The nanobody covered a mostly helical face of the acyl carrier protein from Paludisphaera, where exposed leucine, valine and methionine side chains lay beside an arginine and were bordered by acidic residues. All structures and binding outcomes described here were computed, not measured.

Target sequence: MIQSKTAANDFDGAMSAVSELIRTVSEKARTKVITPGTLLLEDLALDSLDMVRVVMLIEDRYGVSLDLDVVAEMKSVDDVARSLVQQSRSAA

Starting nanobody: EVQLVESGGGLVQAGGSLRLSCAASGSTVGTYLVGWYRQAPGKQRVVVASIYGNGRISYSNSVKGRFTISRDNAKNTVYLQMNSLKPEDTAVYYCWLLRSVDDLYWGQGTQVTVSS

Backbone model:
Amino acid sequence: MIQSKTAANDFDGAMSAVSELIRTVSEKARTKVITPGTLLLEDLALDSLDMVRVVMLIEDRYGVSLDLDVVAEMKSVDDVARSLVQQSRSAA
Amino acid sequence: EVQLVESGGGLVQAGGSLRLSCAASGSTVGTYLVGWYRQAPGKQRVVVASIYGNGRISYSNSVKGRFTISRDNAKNTVYLQMNSLKPEDTAVYYCWLLRSVDDLYWGQGTQVTVSS
Repeated sequence: MIQSKTAANDFDGAMSAVSELIRTVSEKARTKVITPGTLLLEDLALDSLDMVRVVMLIEDRYGVSLDLDVVAEMKSVDDVARSLVQQSRSAA
Repeated sequence: EVQLVESGGGLVQAGGSLRLSCAASGSTVGTYLVGWYRQAPGKQRVVVASIYGNGRISYSNSVKGRFTISRDNAKNTVYLQMNSLKPEDTAVYYCWLLRSVDDLYWGQGTQVTVSS
């Protein structure tokens, strides 16, 4: 059953998905409460290159494509979740 | 051992062009996610261009329309053609290769300096 893509179609689902994938990539993130306002660089030590790894996991799991222009402008976990929602709706 | 060696940087006037090269050994560039990032002193690393294994290409908004990423699988080399260069493009440029989430490589970097 291919149901995993629908879990990222709304913001709450996308936040949960993104938080799980960030914790896969970042040891620092595993001990933190992740909220939409959590800052990728300042709070989680993730810069644009680290986010390429997170993007790889997102694309593999959800069958979507995230553009580097979105990655380059991301500051908070909220930015990542909104991008996933947008791309999931476009791919659906 | 995977090695990436960047070259082609230098000093150029605003509006000018440079072509960067990234020679890879120990891994092919043709099947993995590869790209370029740049870093100015005291700034974070910023990914500017990438090519996916399937050939899809993406650019940051700051370079879109001015930079072109390409690869030559026969030479196992990745390129970045940089046109219409601006002083804010001044940075060390690194190519990178991502084989899996934990298998990320980059080279020593090549300096690009754009004077006004």

Numbering runs sequentially along each chain and follows no antibody scheme. In the starting model, the binder's framework residues Tyr37, Arg45 and Val47 gathered around target Leu49, with Arg45 forming salt bridges to target Asp47 and Asp50. CDR3 lay along the target from Leu49 to Leu57, while CDR2 faced target Glu59 and Leu68. Each mutant was made from, and compared with, the best design so far, called the reference.

## Mutant 1: S58V

The binder carrying S58V roughly matched the reference in predicted binding. In CDR2, both serine and valine rested against target Leu68. The more hydrophobic side chain found no additional partner, and although binder Leu33 picked up target Val52, the mutation was not kept.

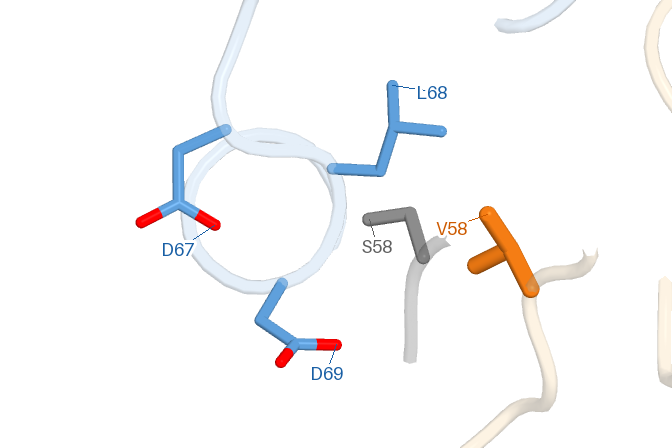
S58V beside target Asp67, Leu68 and Asp69, with the old side chain in gray, the new one in orange and target residues in blue. The close-ups each come from a single predicted structure, whose polar contacts are dashed; the discussion ignores those that don't recur across predictions.

## Mutant 2: L98R

With L98R, the binder was predicted to hold the target less firmly. Leu98 in CDR3 had nestled against target Val52, Arg53 and Met56. The mutant could not be placed reliably, but a positive charge probably suited neither that hydrophobic patch nor the neighboring arginine.

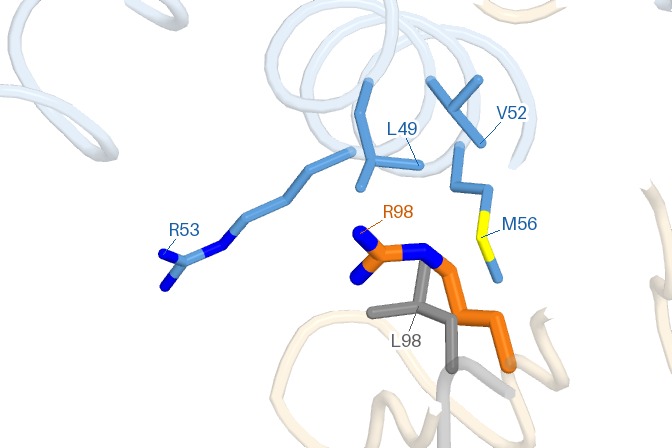
L98R with target Leu49, Val52, Arg53 and Met56.

## Mutant 3: R56Y/V101I/L104F

R56Y/V101I/L104F yielded a looser predicted binder. In CDR2, Arg56 had grazed target Ser65 and Leu66, and tyrosine made no lasting contact. In CDR3, Ile101 kept the backbone hydrogen bond to target Arg53 but traded packing against it for target Val25, while Phe104 touched target Arg53 as well as Leu49. The loss could not be assigned to any single mutation.

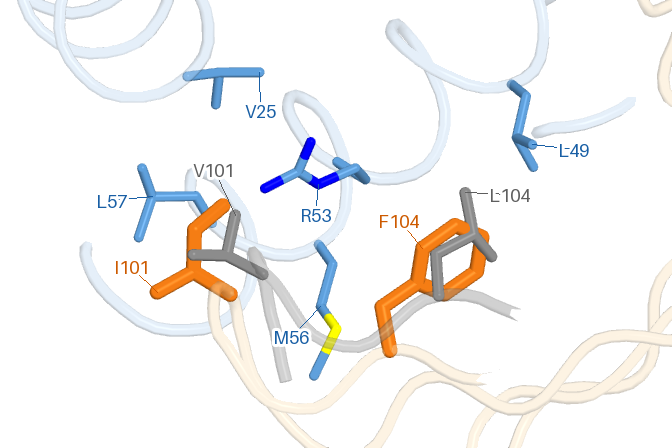
V101I/L104F with target Val25, Leu49, Arg53 and Leu57.

## Mutant 4: Y59F/L98G/L104R

The Y59F/L98G/L104R mutant fell far short of the reference in predicted binding, and no dependable complex emerged. Binder Tyr59 had only brushed target Asp69, whereas the two CDR3 leucines had covered target Leu49, Val52 and Met56. Removing one hydrophobic side chain and making the other charged seemed the likelier cause, though the mutations were not separated.

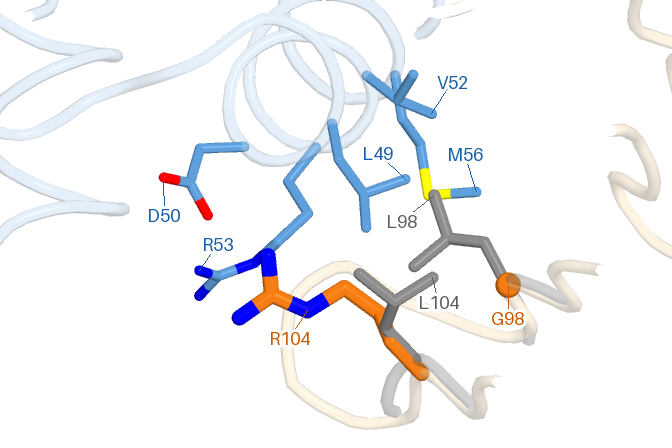
L98G/L104R laid onto the reference pose, with target Leu49, Val52, Arg53 and Met56.

## Mutant 5: L104I

With L104I, the modelled binder held the target about as firmly as before. Isoleucine preserved the CDR3 contact with target Leu49 and also reached target Arg53. Rearranging the same hydrophobic bulk apparently offered little, and the starting design remained the reference.

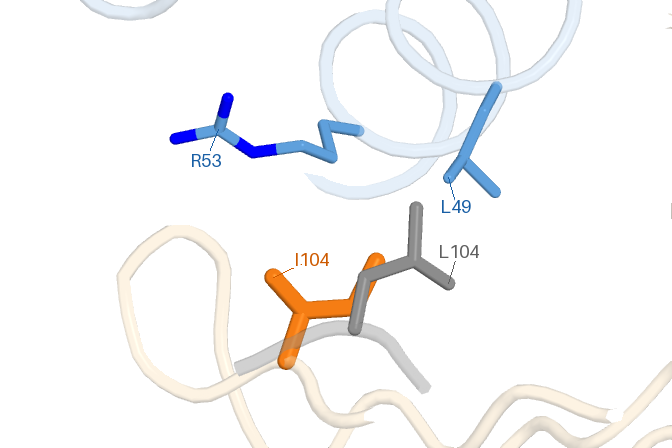
L104I with target Leu49 and Arg53.

## Mutant 6: L33V/S58D/L104I

L33V/S58D/L104I gave a binder computed to be about equivalent to the reference. In CDR1, Val33 met target Met56, where leucine had skimmed target Val52. Binder Asp58 and Ile104 stayed against target Leu68 and Leu49, respectively. CDR2 also gained packing on target Val55 and a hydrogen bond to the backbone of target Leu66, without net benefit.

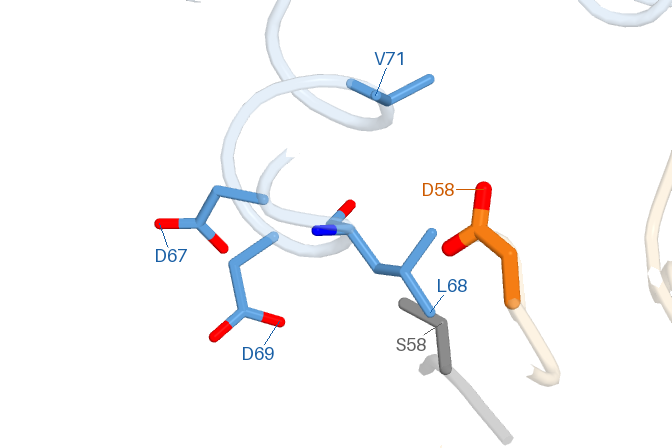
S58D with target Asp67, Leu68, Asp69 and Val71.

## Mutant 7: Y52E

The binder carrying Y52E was level with the reference in predicted binding. Tyr52 in CDR2 had leaned on target Glu59 and hydrogen-bonded to it, and glutamate put a like charge there instead. The contacts did not explain why this was tolerated. Tyrosine was retained.

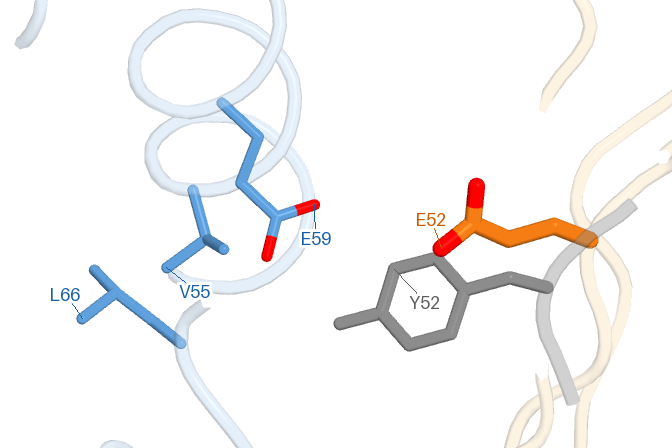
Y52E with target Val55, Glu59 and Leu66.

## Mutant 8: V101F

With V101F, the predicted grip on the target was essentially unchanged. The CDR3 ring reached target Thr24 and stayed on Leu57, but no longer packed against target Arg53, although the backbone hydrogen bond survived. This looked like an even trade, and the reference stood.

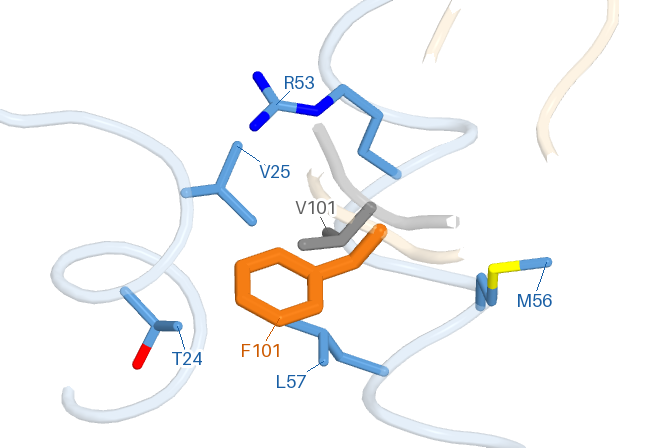
V101F with target Thr24, Arg53 and Leu57.

## Mutant 9: L104F

L104F on its own yielded a tighter predicted binder. Leucine at this CDR3 position had touched only target Leu49, whereas phenylalanine spanned Leu49, Val52 and Arg53. The broad ring probably covered this helical surface better, outweighing the packing lost between binder Val47 and target Val52, and between binder Val101 and target Arg53. This mutant became the reference.

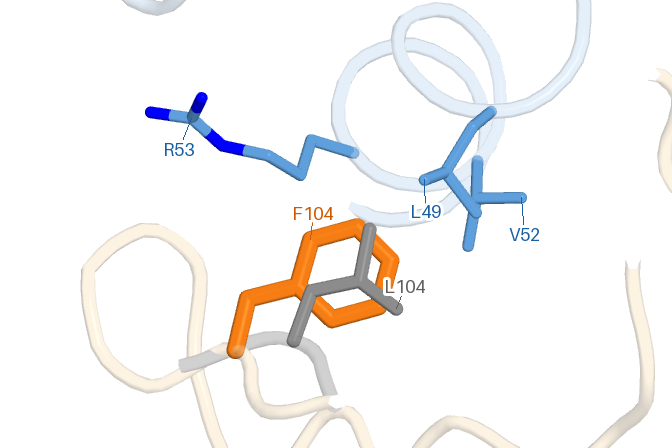
L104F with target Leu49, Val52 and Arg53.

## Mutant 10: R56I

The R56I mutant badly underperformed the new reference in predicted binding. In that reference, binder Arg56 had formed salt bridges with target Glu59 and Asp67 and a hydrogen bond with target Ser65. Isoleucine, short and uncharged, found no stable partner. Losing this polar anchor probably explained much of the drop, and packing around CDR3 thinned as well.

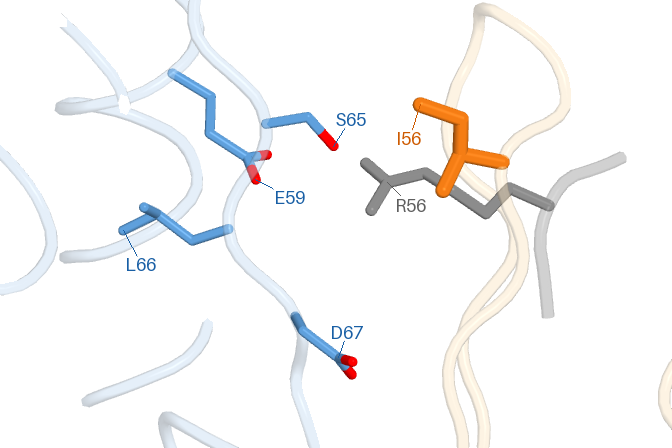
R56I with target Glu59, Ser65, Leu66 and Asp67.

## Mutant 11: Y52I/S100F/D102A

With Y52I/S100F/D102A, the binder was predicted to hold the target far less firmly. Binder Tyr52 had by now settled on target Leu68, while Ser100 and Asp102 in CDR3 lightly touched target Met56 and Arg53, respectively. None of the replacements engaged the target consistently, and binder Leu98 and Phe104 both came off target Val52. The damage may have been shared among the mutations.

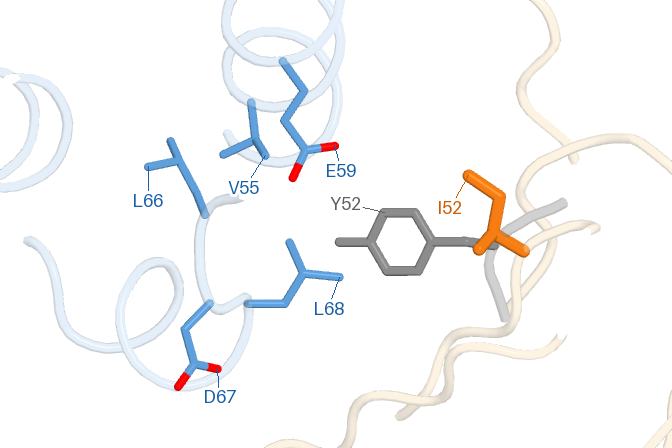
Y52I with target Val55, Glu59 and Leu68.

## Mutant 12: S58V/S100W/V101D

S58V/S100W/V101D produced a looser binder in the prediction. Binder position 58 switched from target Asp69 to Leu68, and Trp100, for all its size, merely grazed target Met56. Binder Asp101 lost both the backbone hydrogen bond to target Arg53 and the packing on Leu57. A carboxylate at that hydrophobic spot was a plausible culprit, and a new salt bridge from binder Asp103 to target Arg53 did not rescue the combination.

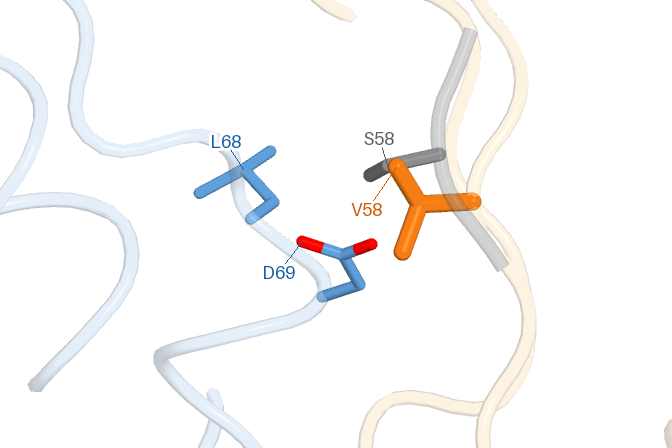
S58V with target Leu68 and Asp69.

## Mutant 13: Y52W

The binder carrying Y52W outperformed the reference in predicted binding. Where tyrosine had rested on target Leu68 alone, the indole reached across target Val52, Val55, Met56 and Leu68. It appeared to tie CDR2 into the central hydrophobic patch, even as binder Leu98 and Phe104 gave up target Val52. Y52W was carried forward with L104F.

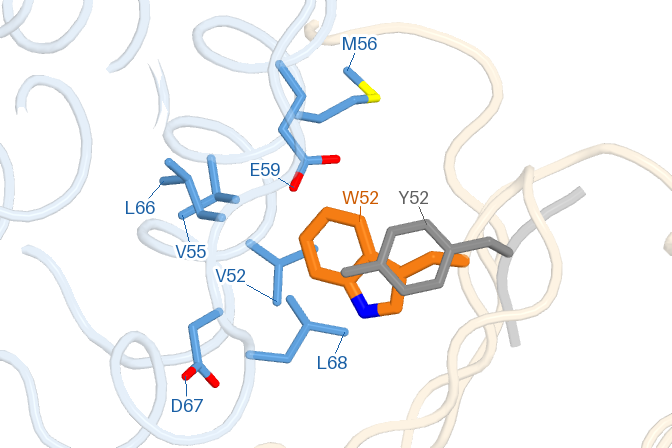
Y52W with target Val52, Val55, Met56 and Leu68.

## Mutant 14: S58G

With S58G, the binder was expected to hold on about as firmly as the reference. Glycine surrendered most of serine's contact with target Leu68, while binder Tyr59 gained a backbone hydrogen bond to target Asp69 and binder Arg56 settled against target Ser65. These small changes may have cancelled, and the reference kept its serine.

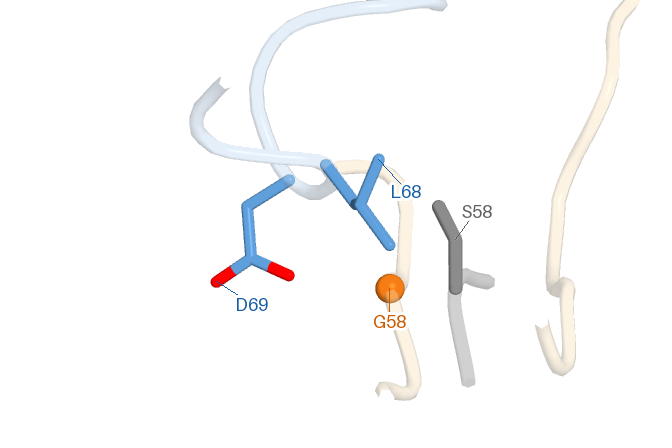
S58G with target Leu68 and Asp69.

## Mutant 15: W52Q

W52Q yielded a far looser predicted binder. Glutamine hydrogen-bonded to target Glu59 but replaced none of the indole's packing. The nanobody shifted, and its Arg56 lost its bonds to target Glu59 and the Leu66 backbone. Since glutamate had been tolerated here in the starting design, the likely lesson was that this later interface had come to depend on the tryptophan.

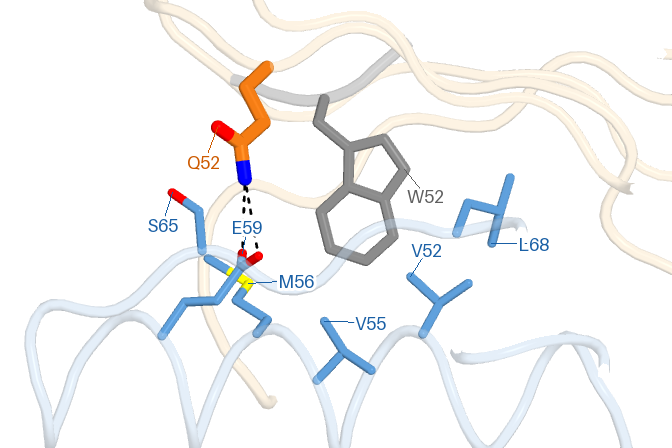
W52Q with target Val52, Val55, Met56, Glu59 and Leu68.

## Mutant 16: L98I

The L98I mutant about equalled the reference in computed binding. Isoleucine stayed on target Met56 but left target Arg53, which also lost packing from binder Val101 and a salt bridge from binder Asp102. Hydrophobic cover of the methionine was apparently sufficient, though leucine was kept.

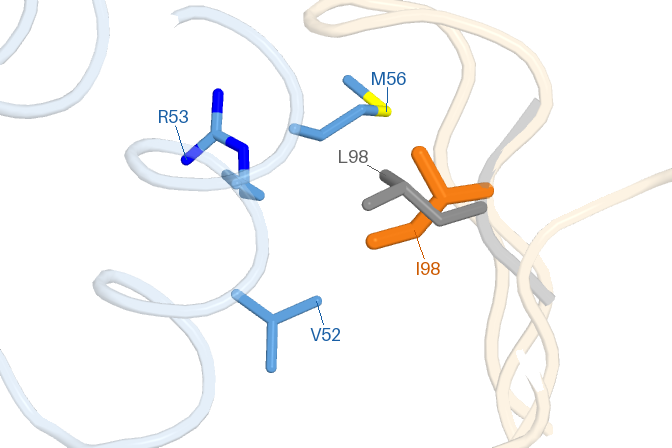
L98I with target Val52, Arg53 and Met56.

## Mutant 17: L33R/S58G/V101W

With L33R/S58G/V101W, the binder was predicted to hold the target more firmly. In CDR1, Arg33 gave up target Val52, stayed against Met56 and added a salt bridge to target Asp60. In CDR3, Trp101 spread over target Thr24, Val25 and Leu57 while keeping the backbone hydrogen bond to target Arg53. Binder Gly58 again came with a backbone hydrogen bond from its neighbor Tyr59 to target Asp69. S58G alone had been neutral, which pointed toward the other two mutations, but all three entered the reference.

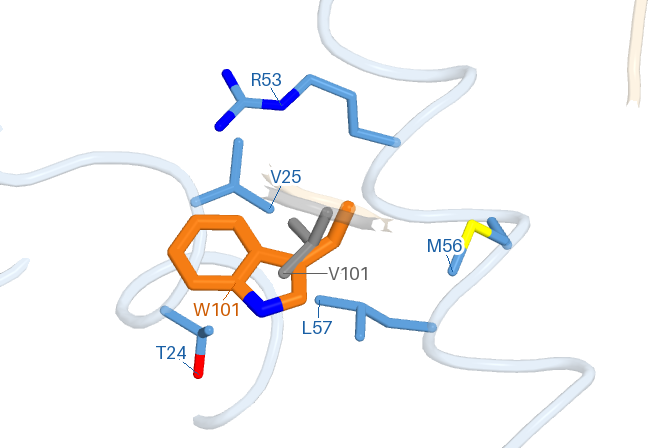
V101W with target Thr24, Val25, Arg53 and Leu57.

## Mutant 18: S50R

S50R gave a binder predicted to be on a par with the reference. In CDR2, arginine lay against target Leu68, which serine had scarcely reached. Binder Trp52 gained a hydrogen bond to target Glu59 but lost its packing on target Val55 and Met56. One contact seemed to come at the expense of others, and the mutation was not adopted.

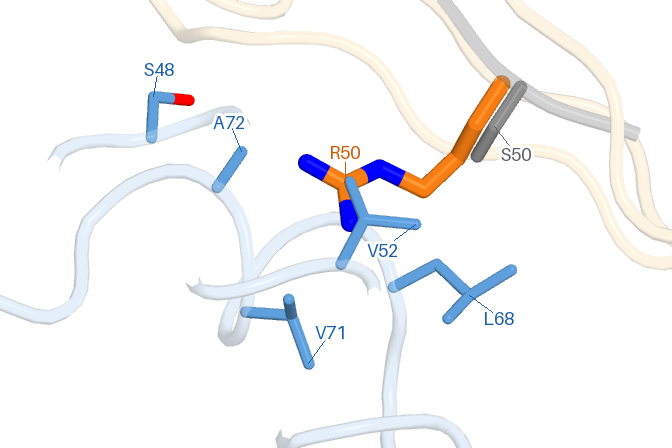
S50R with target Ser48, Val52 and Leu68.

## Mutant 19: R33M

The binder carrying R33M underperformed the reference in predicted binding. Methionine covered target Val52 and Met56 but could not form the salt bridge to target Asp60. Binder Arg45 also lost its backbone hydrogen bond to target Ser48, and binder Phe104 left target Val52. This single mutation suggested that the charge at binder position 33 supplied something hydrophobic packing did not, and arginine stayed.

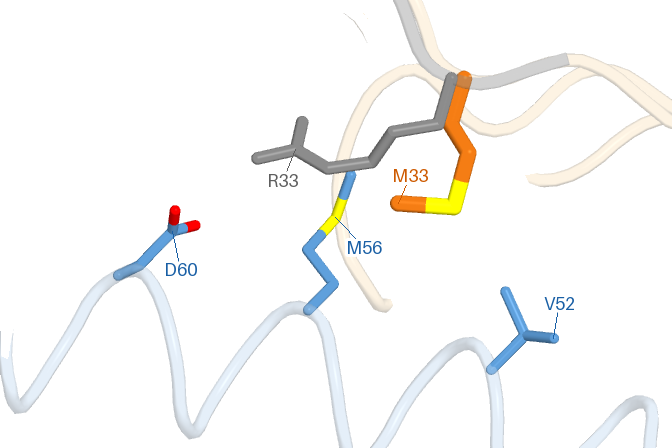
R33M with target Val52, Met56 and Asp60.

## The resulting design

The best design was mutant 17, which carried L33R/Y52W/S58G/V101W/L104F relative to the start. It was predicted to bind far better than the starting nanobody, and its interface was modelled with confidence.

Final nanobody: EVQLVESGGGLVQAGGSLRLSCAASGSTVGTYRVGWYRQAPGKQRVVVASIWGNGRIGYSNSVKGRFTISRDNAKNTVYLQMNSLKPEDTAVYYCWLLRSWDDFYWGQGTQVTVSS

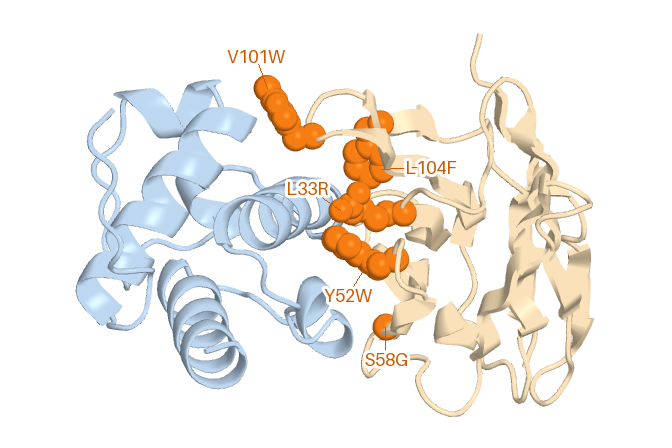
The whole final complex, with the target in pale blue, the binder in pale orange and side chains that differ from the start as orange spheres.

## What the predictions favored

The predictions favored broad hydrophobic cover of the target's helical face. On the binder, that meant tryptophan at 52 against target Val55, Met56 and Leu68, phenylalanine at 104 over target Leu49 and Arg53, and leucine or isoleucine at 98 on target Met56. Binder position 101 suited a hydrophobic residue that preserved the backbone hydrogen bond to target Arg53, although tryptophan's own contribution there was never isolated. Binder Tyr37, Arg45, Val47 and Trp96 surrounded target Leu49 in both the starting and final models and were not varied.

At the acidic border, the models favored binder arginines at 33 and 56, paired with target Asp60 and Glu59, respectively. Binder position 58 was permissive, and an extra arginine at 50 added nothing. The changes to avoid were removing either paired arginine, replacing the established Trp52 with a smaller polar residue, and putting a positive charge at 98. On the weaker evidence of combined mutations, the predictions also disfavored charges at binder positions 101 and 104, where CDR3 lay over the target's hydrophobic side chains.